Design review of a minibinder against the high-affinity choline transport protein

The target is the high-affinity choline transport protein of Enterobacteriaceae, a BCCT-family transporter.

Target sequence, possibly a single domain: MYKSLKVEDYRRESANRDTAPRPLGLQDRLSWKKRLSRLMNYPGTRYTKQMMETVCYPAMEEVAQELRLRGAYVELKSLPPEEGQQLGHLDLLVHMGEEQNFVYQIWPQQYSVPGFTYRARSGKSTYYRLETFLLEGSQGNDLMDYSKEQVITDILDQYERHLNFIHLHREAPGHSVMFPDA

Starting binder sequence: MSLAELIAEAARLSSGNRELQLAFLRILQDHRDAVDRDRDRDHDHRDRRRRPDEHLRRSLRAFLIAVALIQRR

In silico complex, binder last:
């Protein structure tokens, strides 16, 4: 099947991206009041759609524009809801030619409001998280209430990890010229 | 689409493409690890499997959409 790449390498990078070993600077820098508010609130469809349209898509658009200025072939799509869904999703695709493409998606994922909360008595039965997906699957993040700059940072962190993986893969003995001292 | 159908379609679309095969294998490995964690907690195995299977379904749907975008030429 695959001889030049190890599944463990992809898996370890993905798992570490979602856990504590990473440098502070992703979700760890949300103000404590915003973090508490996220624990107490259950965003509905309207609020989630507003987040996607006014924060997430503009953030992805800024990253796409900057990459295009530097010669990258980038596609950004707002895709319609699938059958039975109220919200679509956002796809950012960076074409890498012969290298592995970078894929960054934001999906609104629906969850049930816990029955023990007093908010369930107000008639809300479900809520959304804005979860990120790379080509290799869910990253477990929730972008709800991020600023545009925080979404940009998440995209760039994931893109940097993607580029580092490509570079490490190309360090095989026949590819030293791909990583000159610079 | 059933989970089995999603797995089969992802396998079919990743055939012959190293990038897609690696991503698909990572998705499957994450699922296997999640199932193994839930099995260690015992008792209600069916309910324990529902969360890993739903996560896998979401990842495979996202994967299939990404593949369609990549191959749209």
């Amino acid at each position: 099947m695959y001889k030049s790449l190890k599944v463990e390498d992809y898996r370890r990078e993905s798992a570490n991206r979602d856990t504590a070993p990473r440098p502070l600077g992703l979700q760890d820098r949300l103000s404590w009041k915003k973090r508490l508010s996220r624990l107490m609130n259950y965003p509905g469809t309207r609020y989630t759609k507003q987040m996607m349209e006014t924060v997430c898509y503009p953030a992805m658009e800024e990253v796409a524009q900057e990459l295009r200025l530097r010669g990258a072939y980038v596609e950004l799509k707002s895709l319609p809801p699938e059958e039975g869904q109220q919200l679509g999703h956002l796809d950012l695709l960076v074409h890498m030619g012969e290298e592995q493409n970078f894929v960054y998606q934001i999906w609104p994922q629906q969850y049930s409001v816990p029955g023990f909360t007093y908010r369930a008595r107000s008639g809300k039965s479900t809520y959304y998280r804005l979860e990120t997906f790379l080509l290799e699957g869910s990253q477990g993040n929730d972008l709800m209430d991020y600023s545009k700059e925080q979404v940009i940072t998440d995209i760039l962190d994931q893109y940097e990890r993607h580029l580092n993986f490509i570079h490490l893969h190309r360090e095989a003995p026949g590819h030293s010229v791909m990583f000159p001292d610079a | 689409m059933s989970l089995a159908e999603l797995i089969a379609e992802a396998a079919r679309l990743s055939s012959g493409n190293r990038e897609l095969q690696l991503a698909f294998l990572r998705i499957l490995q994450d699922h296997r690890d999640a199932v193994d964690r839930d099995r260690d907690r015992d008792h209600d195995h069916r309910d324990r499997r529902r969360r890993p299977d739903e996560h896998l379904r979401r990842s495979l749907r996202a994967f299939l959409i990404a593949v369609a975008l990549i191959q749209r030429r």

All structures and binding outcomes described here come from computation, not measurement.

1. R58I with R72Q is predicted to impair binding relative to the starting design, which remains the parent. Binder Arg58 hydrogen-bonds to target Gln109 and Tyr111 and rests against Phe133, while binder Arg72 forms a salt bridge with target Glu75. Isoleucine has no polar group and glutamine no charge, so either could be responsible, but the mutant cannot be placed reliably.

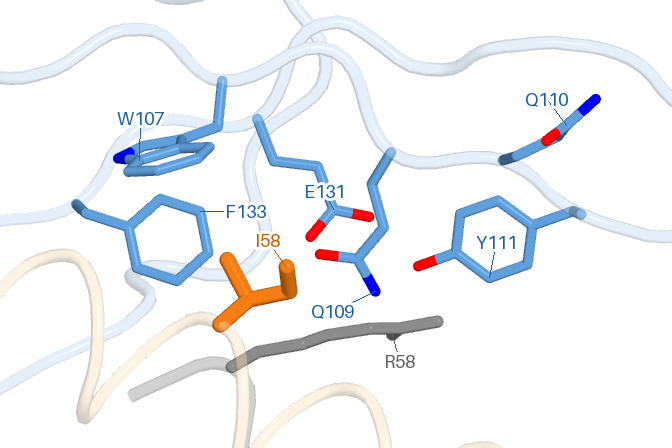
R58I, with the old side chain in gray, the new one in orange and target residues, including Gln109, Tyr111 and Phe133, in blue. These views use one predicted model apiece and draw its polar contacts as dashes; only those that persist from model to model count as bonds in the text.

2. R58H alone gives a large predicted loss. The model finds no dependable binding arrangement. Histidine is shorter than arginine and mostly uncharged, so it probably cannot both lie along target Phe133 and reach the hydrogen-bonding groups of Gln109 and Tyr111.

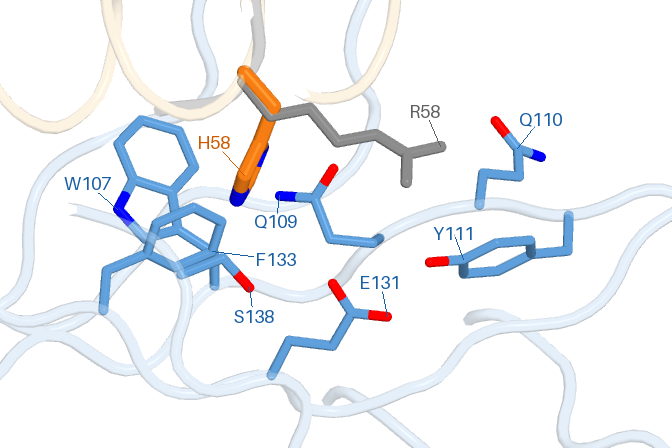
R58H laid onto the parent's pose, near target Gln109, Tyr111 and Phe133.

3. A23L with F63Y is strongly disfavored by the calculation. In the parent, Ala23 on the second helix and Phe63 on the third converge on target Leu135, with Ala23 also meeting target Glu136. Leucine may crowd this junction, or the tyrosine hydroxyl may sit poorly against a nonpolar side chain. The mutant's geometry is too uncertain to tell.

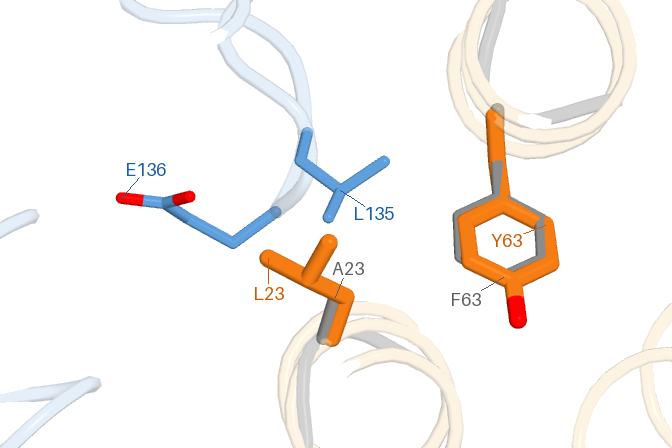
A23L and F63Y laid onto the parent's pose, beside target Leu135 and Glu136.

4. The R18I, R61V mutant is much less likely to bind, by the model. Binder Arg18 lies against target Leu5 in the parent, and binder Arg61 pairs with the carboxylate of target Glu82. No reliable complex emerges with the shorter, nonpolar replacements. Losing the salt bridge is a plausible cause, though its effect is not isolated.

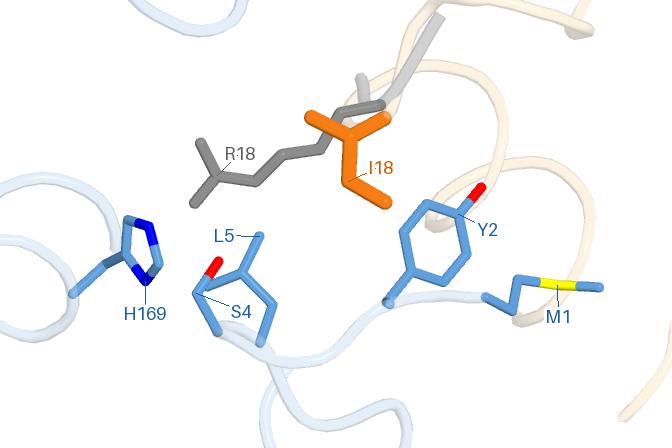
R18I laid onto the parent's pose, near target Tyr2, Leu5 and His169.

5. D30Q is predicted to improve binding, and this mutant becomes the parent. Binder Asp30 only grazes target Glu136. The binder shifts, and Gln30 lightly brushes target Glu136, Gly137 and Ser138. Such faint contacts explain little, but replacing a carboxylate with a neutral amide may relieve repulsion from Glu136.

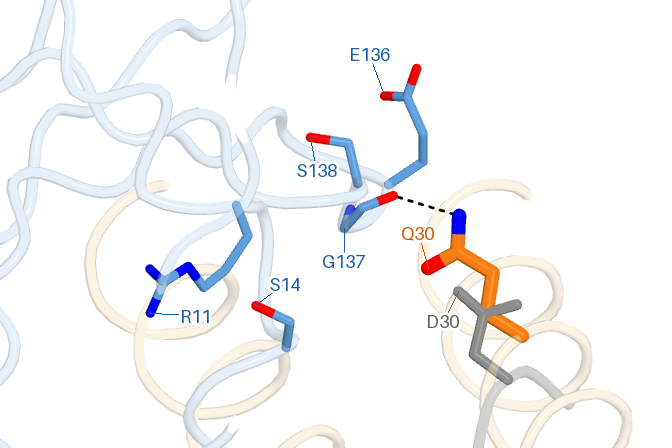
D30Q with target Glu136, Gly137 and Ser138.

6. R51A, R61E and L69Y together bring a large predicted loss. In the parent, Arg51 has no consistent target partner, Arg61 bridges to target Glu82, and Leu69 rests on target Lys77 and Asp91. Reversing the charge at position 61 would turn attraction into repulsion. That is the likeliest explanation, although the mutant's placement is unreliable and the other substitutions may contribute.

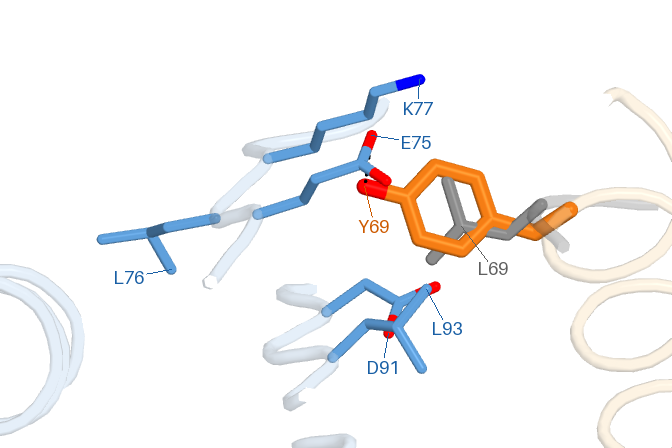
L69Y with target Glu75, Lys77, Asp91 and Leu93.

7. R26L with A66G is disfavored by the calculation. Binder Leu26 keeps the contact that arginine makes with target Glu136. Binder Ala66 fits against target Val103, whereas Gly66 merely skims Val103, Gln105 and Leu135. Removing the methyl group may loosen this fit and destabilize the helix. New contacts from binder Leu22 to target Phe165 and binder Leu25 to target Met178 evidently do not compensate.

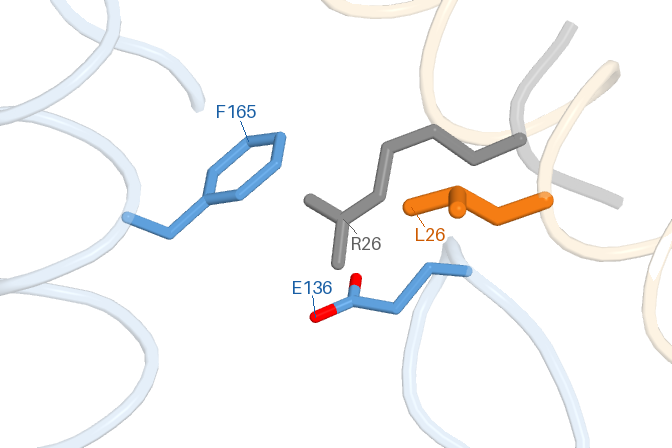
R26L with target Glu136 and Phe165.

8. P52D, I65V and L69W leave predicted binding essentially unchanged, and the parent is kept. Binder position 52 has no lasting target contact with either residue. Val65 retains isoleucine's contact with target Trp107 but loses His89, while binder Trp69 extends beyond target Lys77 and Asp91 to Glu75 and Leu93. Binder Glu19 also comes close to the like-charged target Glu99. These effects may cancel, or each may be small.

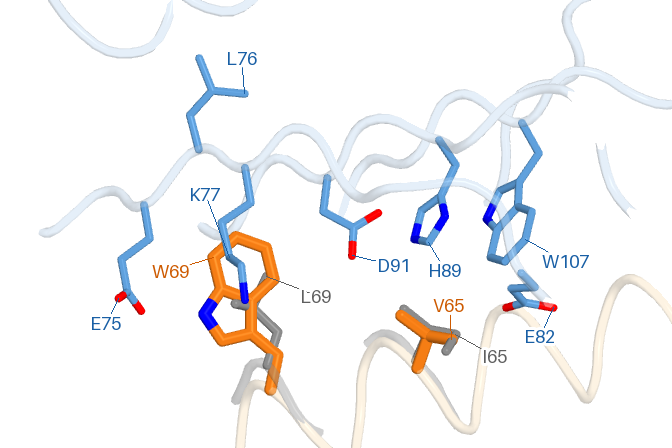
L69W and I65V with target Glu75, Lys77, His89, Asp91 and Trp107.

9. With H55F, S59Q and I70V, the design is less likely to bind, by the model. Binder Phe55 and Gln59 make only glancing contacts. The binder moves: Ile70 lies against target Leu93 and Asn101, but Val70 meets Gln100 and Val103 and hydrogen-bonds through its backbone to Asn101. Binder Ala66 and Leu69 gain contacts, yet Arg58 loses its hydrogen bond and packing with target Tyr111, which may outweigh them.

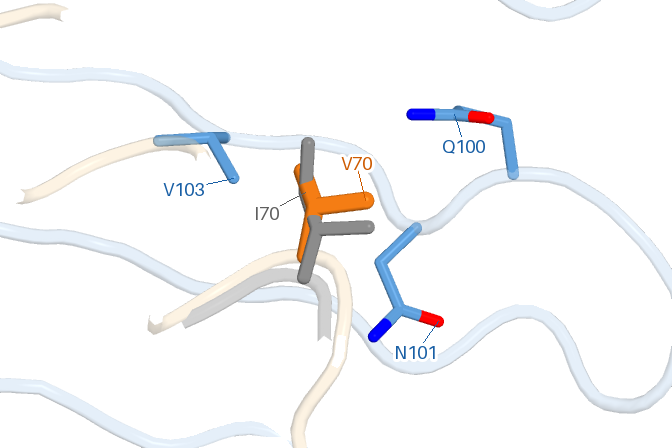
I70V near target Gln100, Asn101 and Val103, with the parent laid onto the mutant's pose.

10. F63Y with R72Y is predicted to impair binding severely. The parent's Phe63 sits against target Leu135 and its Arg72 pairs with target Glu75, but the mutant's contacts cannot be assigned. Tyrosine adds polarity at the first site and removes charge at the second. F63Y also appears in mutant 3, which casts suspicion on the hydroxyl without isolating it.

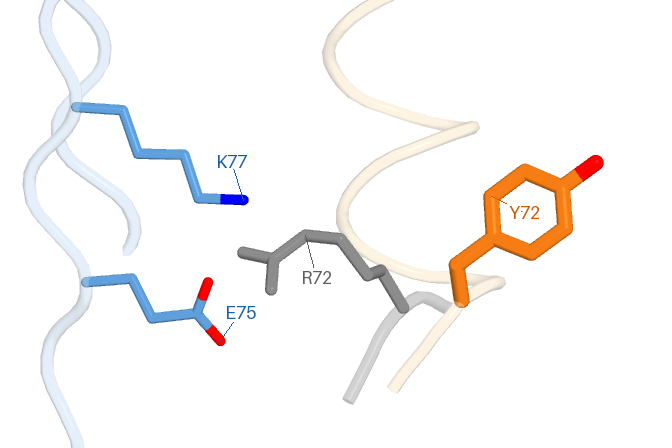
R72Y with target Glu75 and Lys77.

11. R26H, R41H and F63I are together strongly disfavored by the calculation. In the parent, Arg26 meets target Glu136, Arg41 has no regular partner, and Phe63 meets target Leu135. No trustworthy complex results. Isoleucine keeps position 63 nonpolar, so the ring's size or shape may matter, but R26H or an indirect effect of R41H could also be responsible.

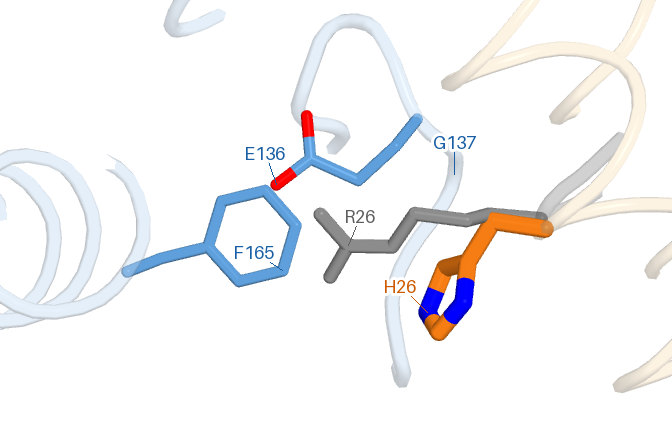
R26H laid onto the parent's pose, near target Glu136, Gly137 and Phe165.

12. L69A on its own causes a large predicted loss. Binder Leu69 lies across Lys77 and Asp91 on the target's strands, and with alanine the model no longer settles on a binding mode. Charged residues still offer carbon atoms for packing, and a methyl group is probably too short to reach them.

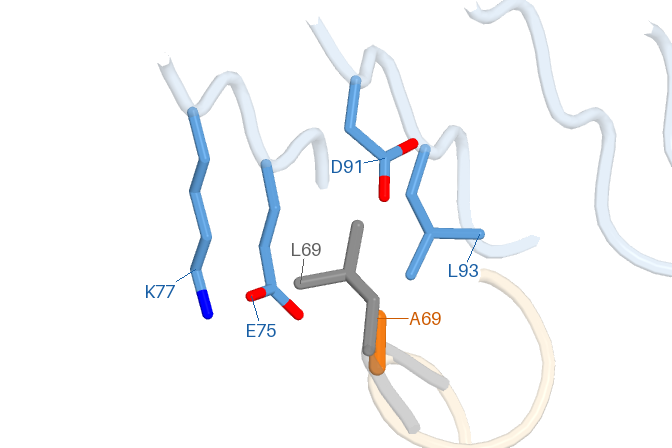
L69A with target Glu75, Lys77, Asp91 and Leu93.

13. A62V, R72N and R73K make the design far less likely to bind, by the model. Binder Ala62 nestles against target Trp107 and Phe133, its backbone hydrogen-bonded to Gln105. Branched valine may fit poorly there, and Asn72 cannot replace arginine's salt bridge to target Glu75, a residue that binder Arg73 only brushes. Without a reliable mutant structure, these remain inferences.

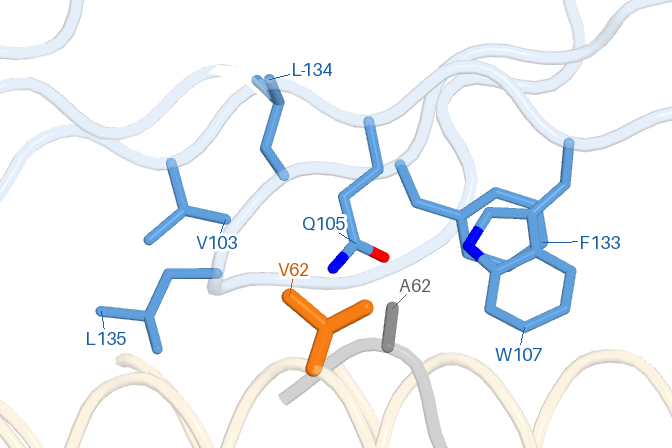
A62V with target Gln105, Trp107 and Phe133.

14. E19Q with I65S is favored by the calculation, and both substitutions enter the parent. Binder Ser65 stays against target Trp107 and replaces isoleucine's packing against His89 with a hydrogen bond. Binder Gln19 stays against target Gln100, while its hydrogen bond moves from the backbone of target Asn101 to that of Glu98. A neutral amide may suit the acidic Glu98 and Glu99 loop better than glutamate does, but either substitution could supply the gain.

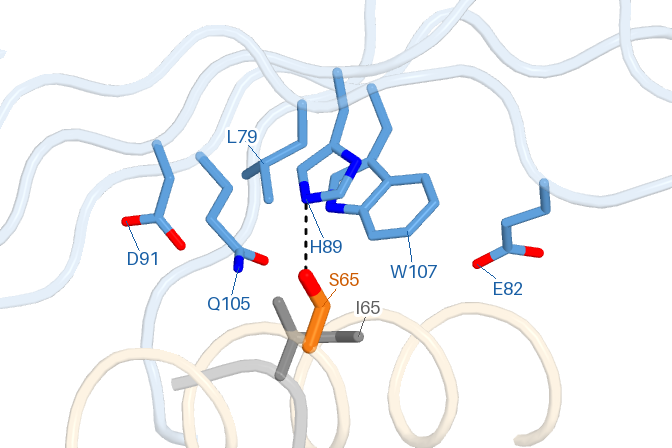
I65S with target His89, Asp91 and Trp107.

15. R58S is predicted to impair binding. Binder Ser58 still hydrogen-bonds to target Gln109, but gives up arginine's bond to Tyr111 and its packing along Gln109, Tyr111 and Phe133. Binder Gln19 also loses its bond to the backbone of target Glu98. Taken with the histidine and isoleucine mutants, this suggests that position 58 needs length as well as a polar tip.

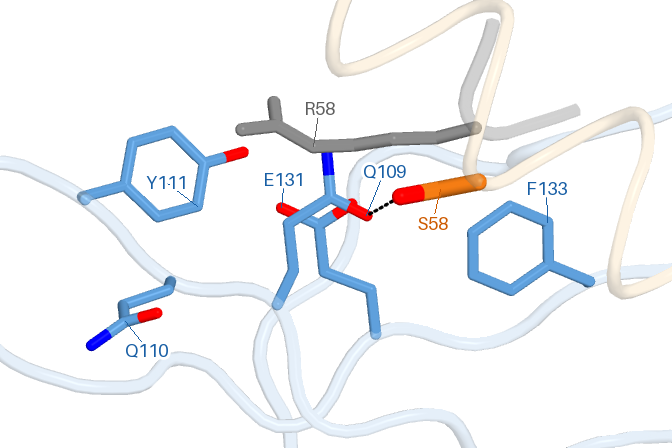
R58S with target Gln109, Gln110, Tyr111 and Phe133.

16. D42G, A62P and V67A yield a predicted gain and are all carried forward. Binder positions 42 and 67 have no persistent target contact before or after. Pro62 preserves alanine's fit against target Trp107 and Phe133 and its backbone bond to Gln105. The binder repositions: Gln19 trades its bond to target Glu98 for packing and hydrogen bonds with Asn101, while binder Ala23 and Ile27 leave target Glu136. This reseating may explain the gain, which cannot be assigned to one substitution.

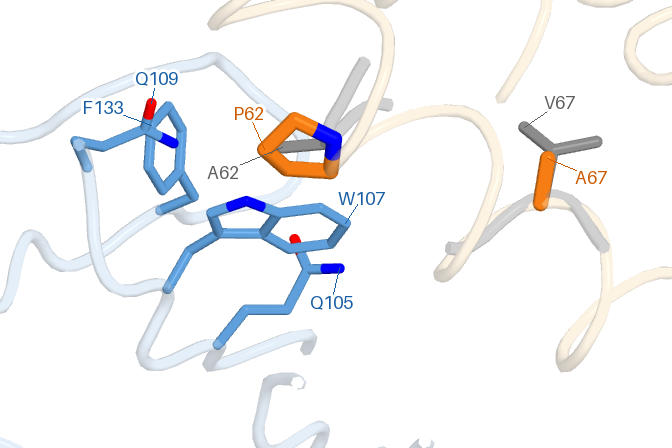
A62P and V67A with target Gln105, Trp107, Gln109 and Phe133.

17. A23M with R26N is heavily disfavored by the calculation. Binder Met23 reaches target Glu136 as well as Leu135, while binder Asn26 loses arginine's faint contact with Glu136. Nearby, binder Gln19 loses its hydrogen bonds to target Asn101 and its contact with Glu99. The bulkier residue at position 23 may lever the helix away from that loop.

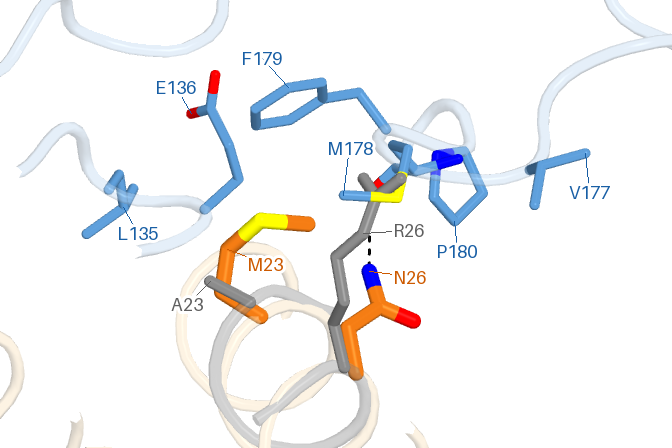
A23M and R26N with target Leu135, Glu136, Met178 and Phe179.

18. A23M alone gives a predicted loss, and the parent stands. Binder Met23 again adds contact with target Glu136, while binder Gln19 loses its packing against target Glu99 and Asn101 and its bond to the Asn101 side chain. Bulk here appears to cost more than it adds. The loss is smaller than in mutant 17, suggesting that R26N contributes there.

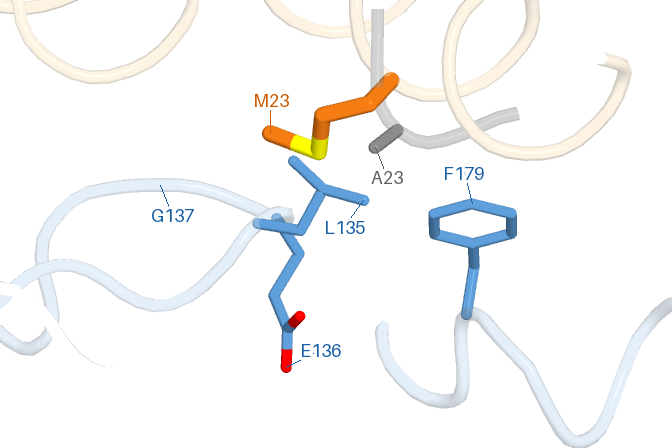
A23M with target Leu135, Glu136, Gly137 and Phe179.

The best design is mutant 16, which carries E19Q, D30Q, D42G, A62P, I65S and V67A. It is far more likely to bind than the starting design, by the model, and its interface is predicted with confidence.

Final binder sequence: MSLAELIAEAARLSSGNRQLQLAFLRILQQHRDAVDRDRDRGHDHRDRRRRPDEHLRRSLRPFLSAAALIQRR

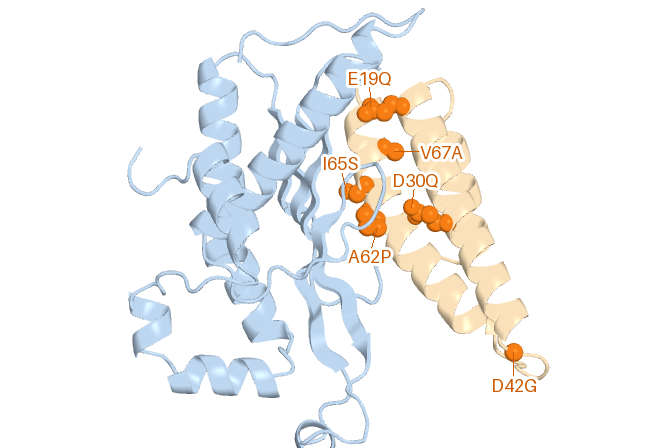
The final complex, with the target in pale blue, the binder in pale orange and side chains that differ from the start as orange spheres.

Against this target, the predictions favor a helix laid across the strands, with long side chains flanking compact ones. The best-supported requirements, each tested by single substitution, are binder Arg58 along target Gln109 and Tyr111, finally hydrogen-bonded to the Gln110 backbone, and a substantial nonpolar residue such as Leu69 over target Lys77 and Asp91. Between them, the favored designs put proline or alanine at 62 against target Trp107 and Phe133, and alanine at 66 against target Val103. Binder Ser65, introduced with E19Q, supplies hydrogen bonds to target His89 and Asp91. Combined substitutions give weaker support for keeping binder Arg61 and Arg72 opposite target Glu82 and Glu75, and binder Phe63 and Ile70 against target Leu135 and Leu93.

On the binder's second helix, the predictions favor neutral glutamine near the target's acidic loops, at position 30 and possibly at 19, and a small residue at 23 that lets Gln19 reach target Asn101. They disfavor shortening position 58, cutting 69 back to alanine and enlarging 23. Less certainly, they also disfavor removing the salt bridges, replacing Phe63, or introducing valine at 62 or glycine at 66.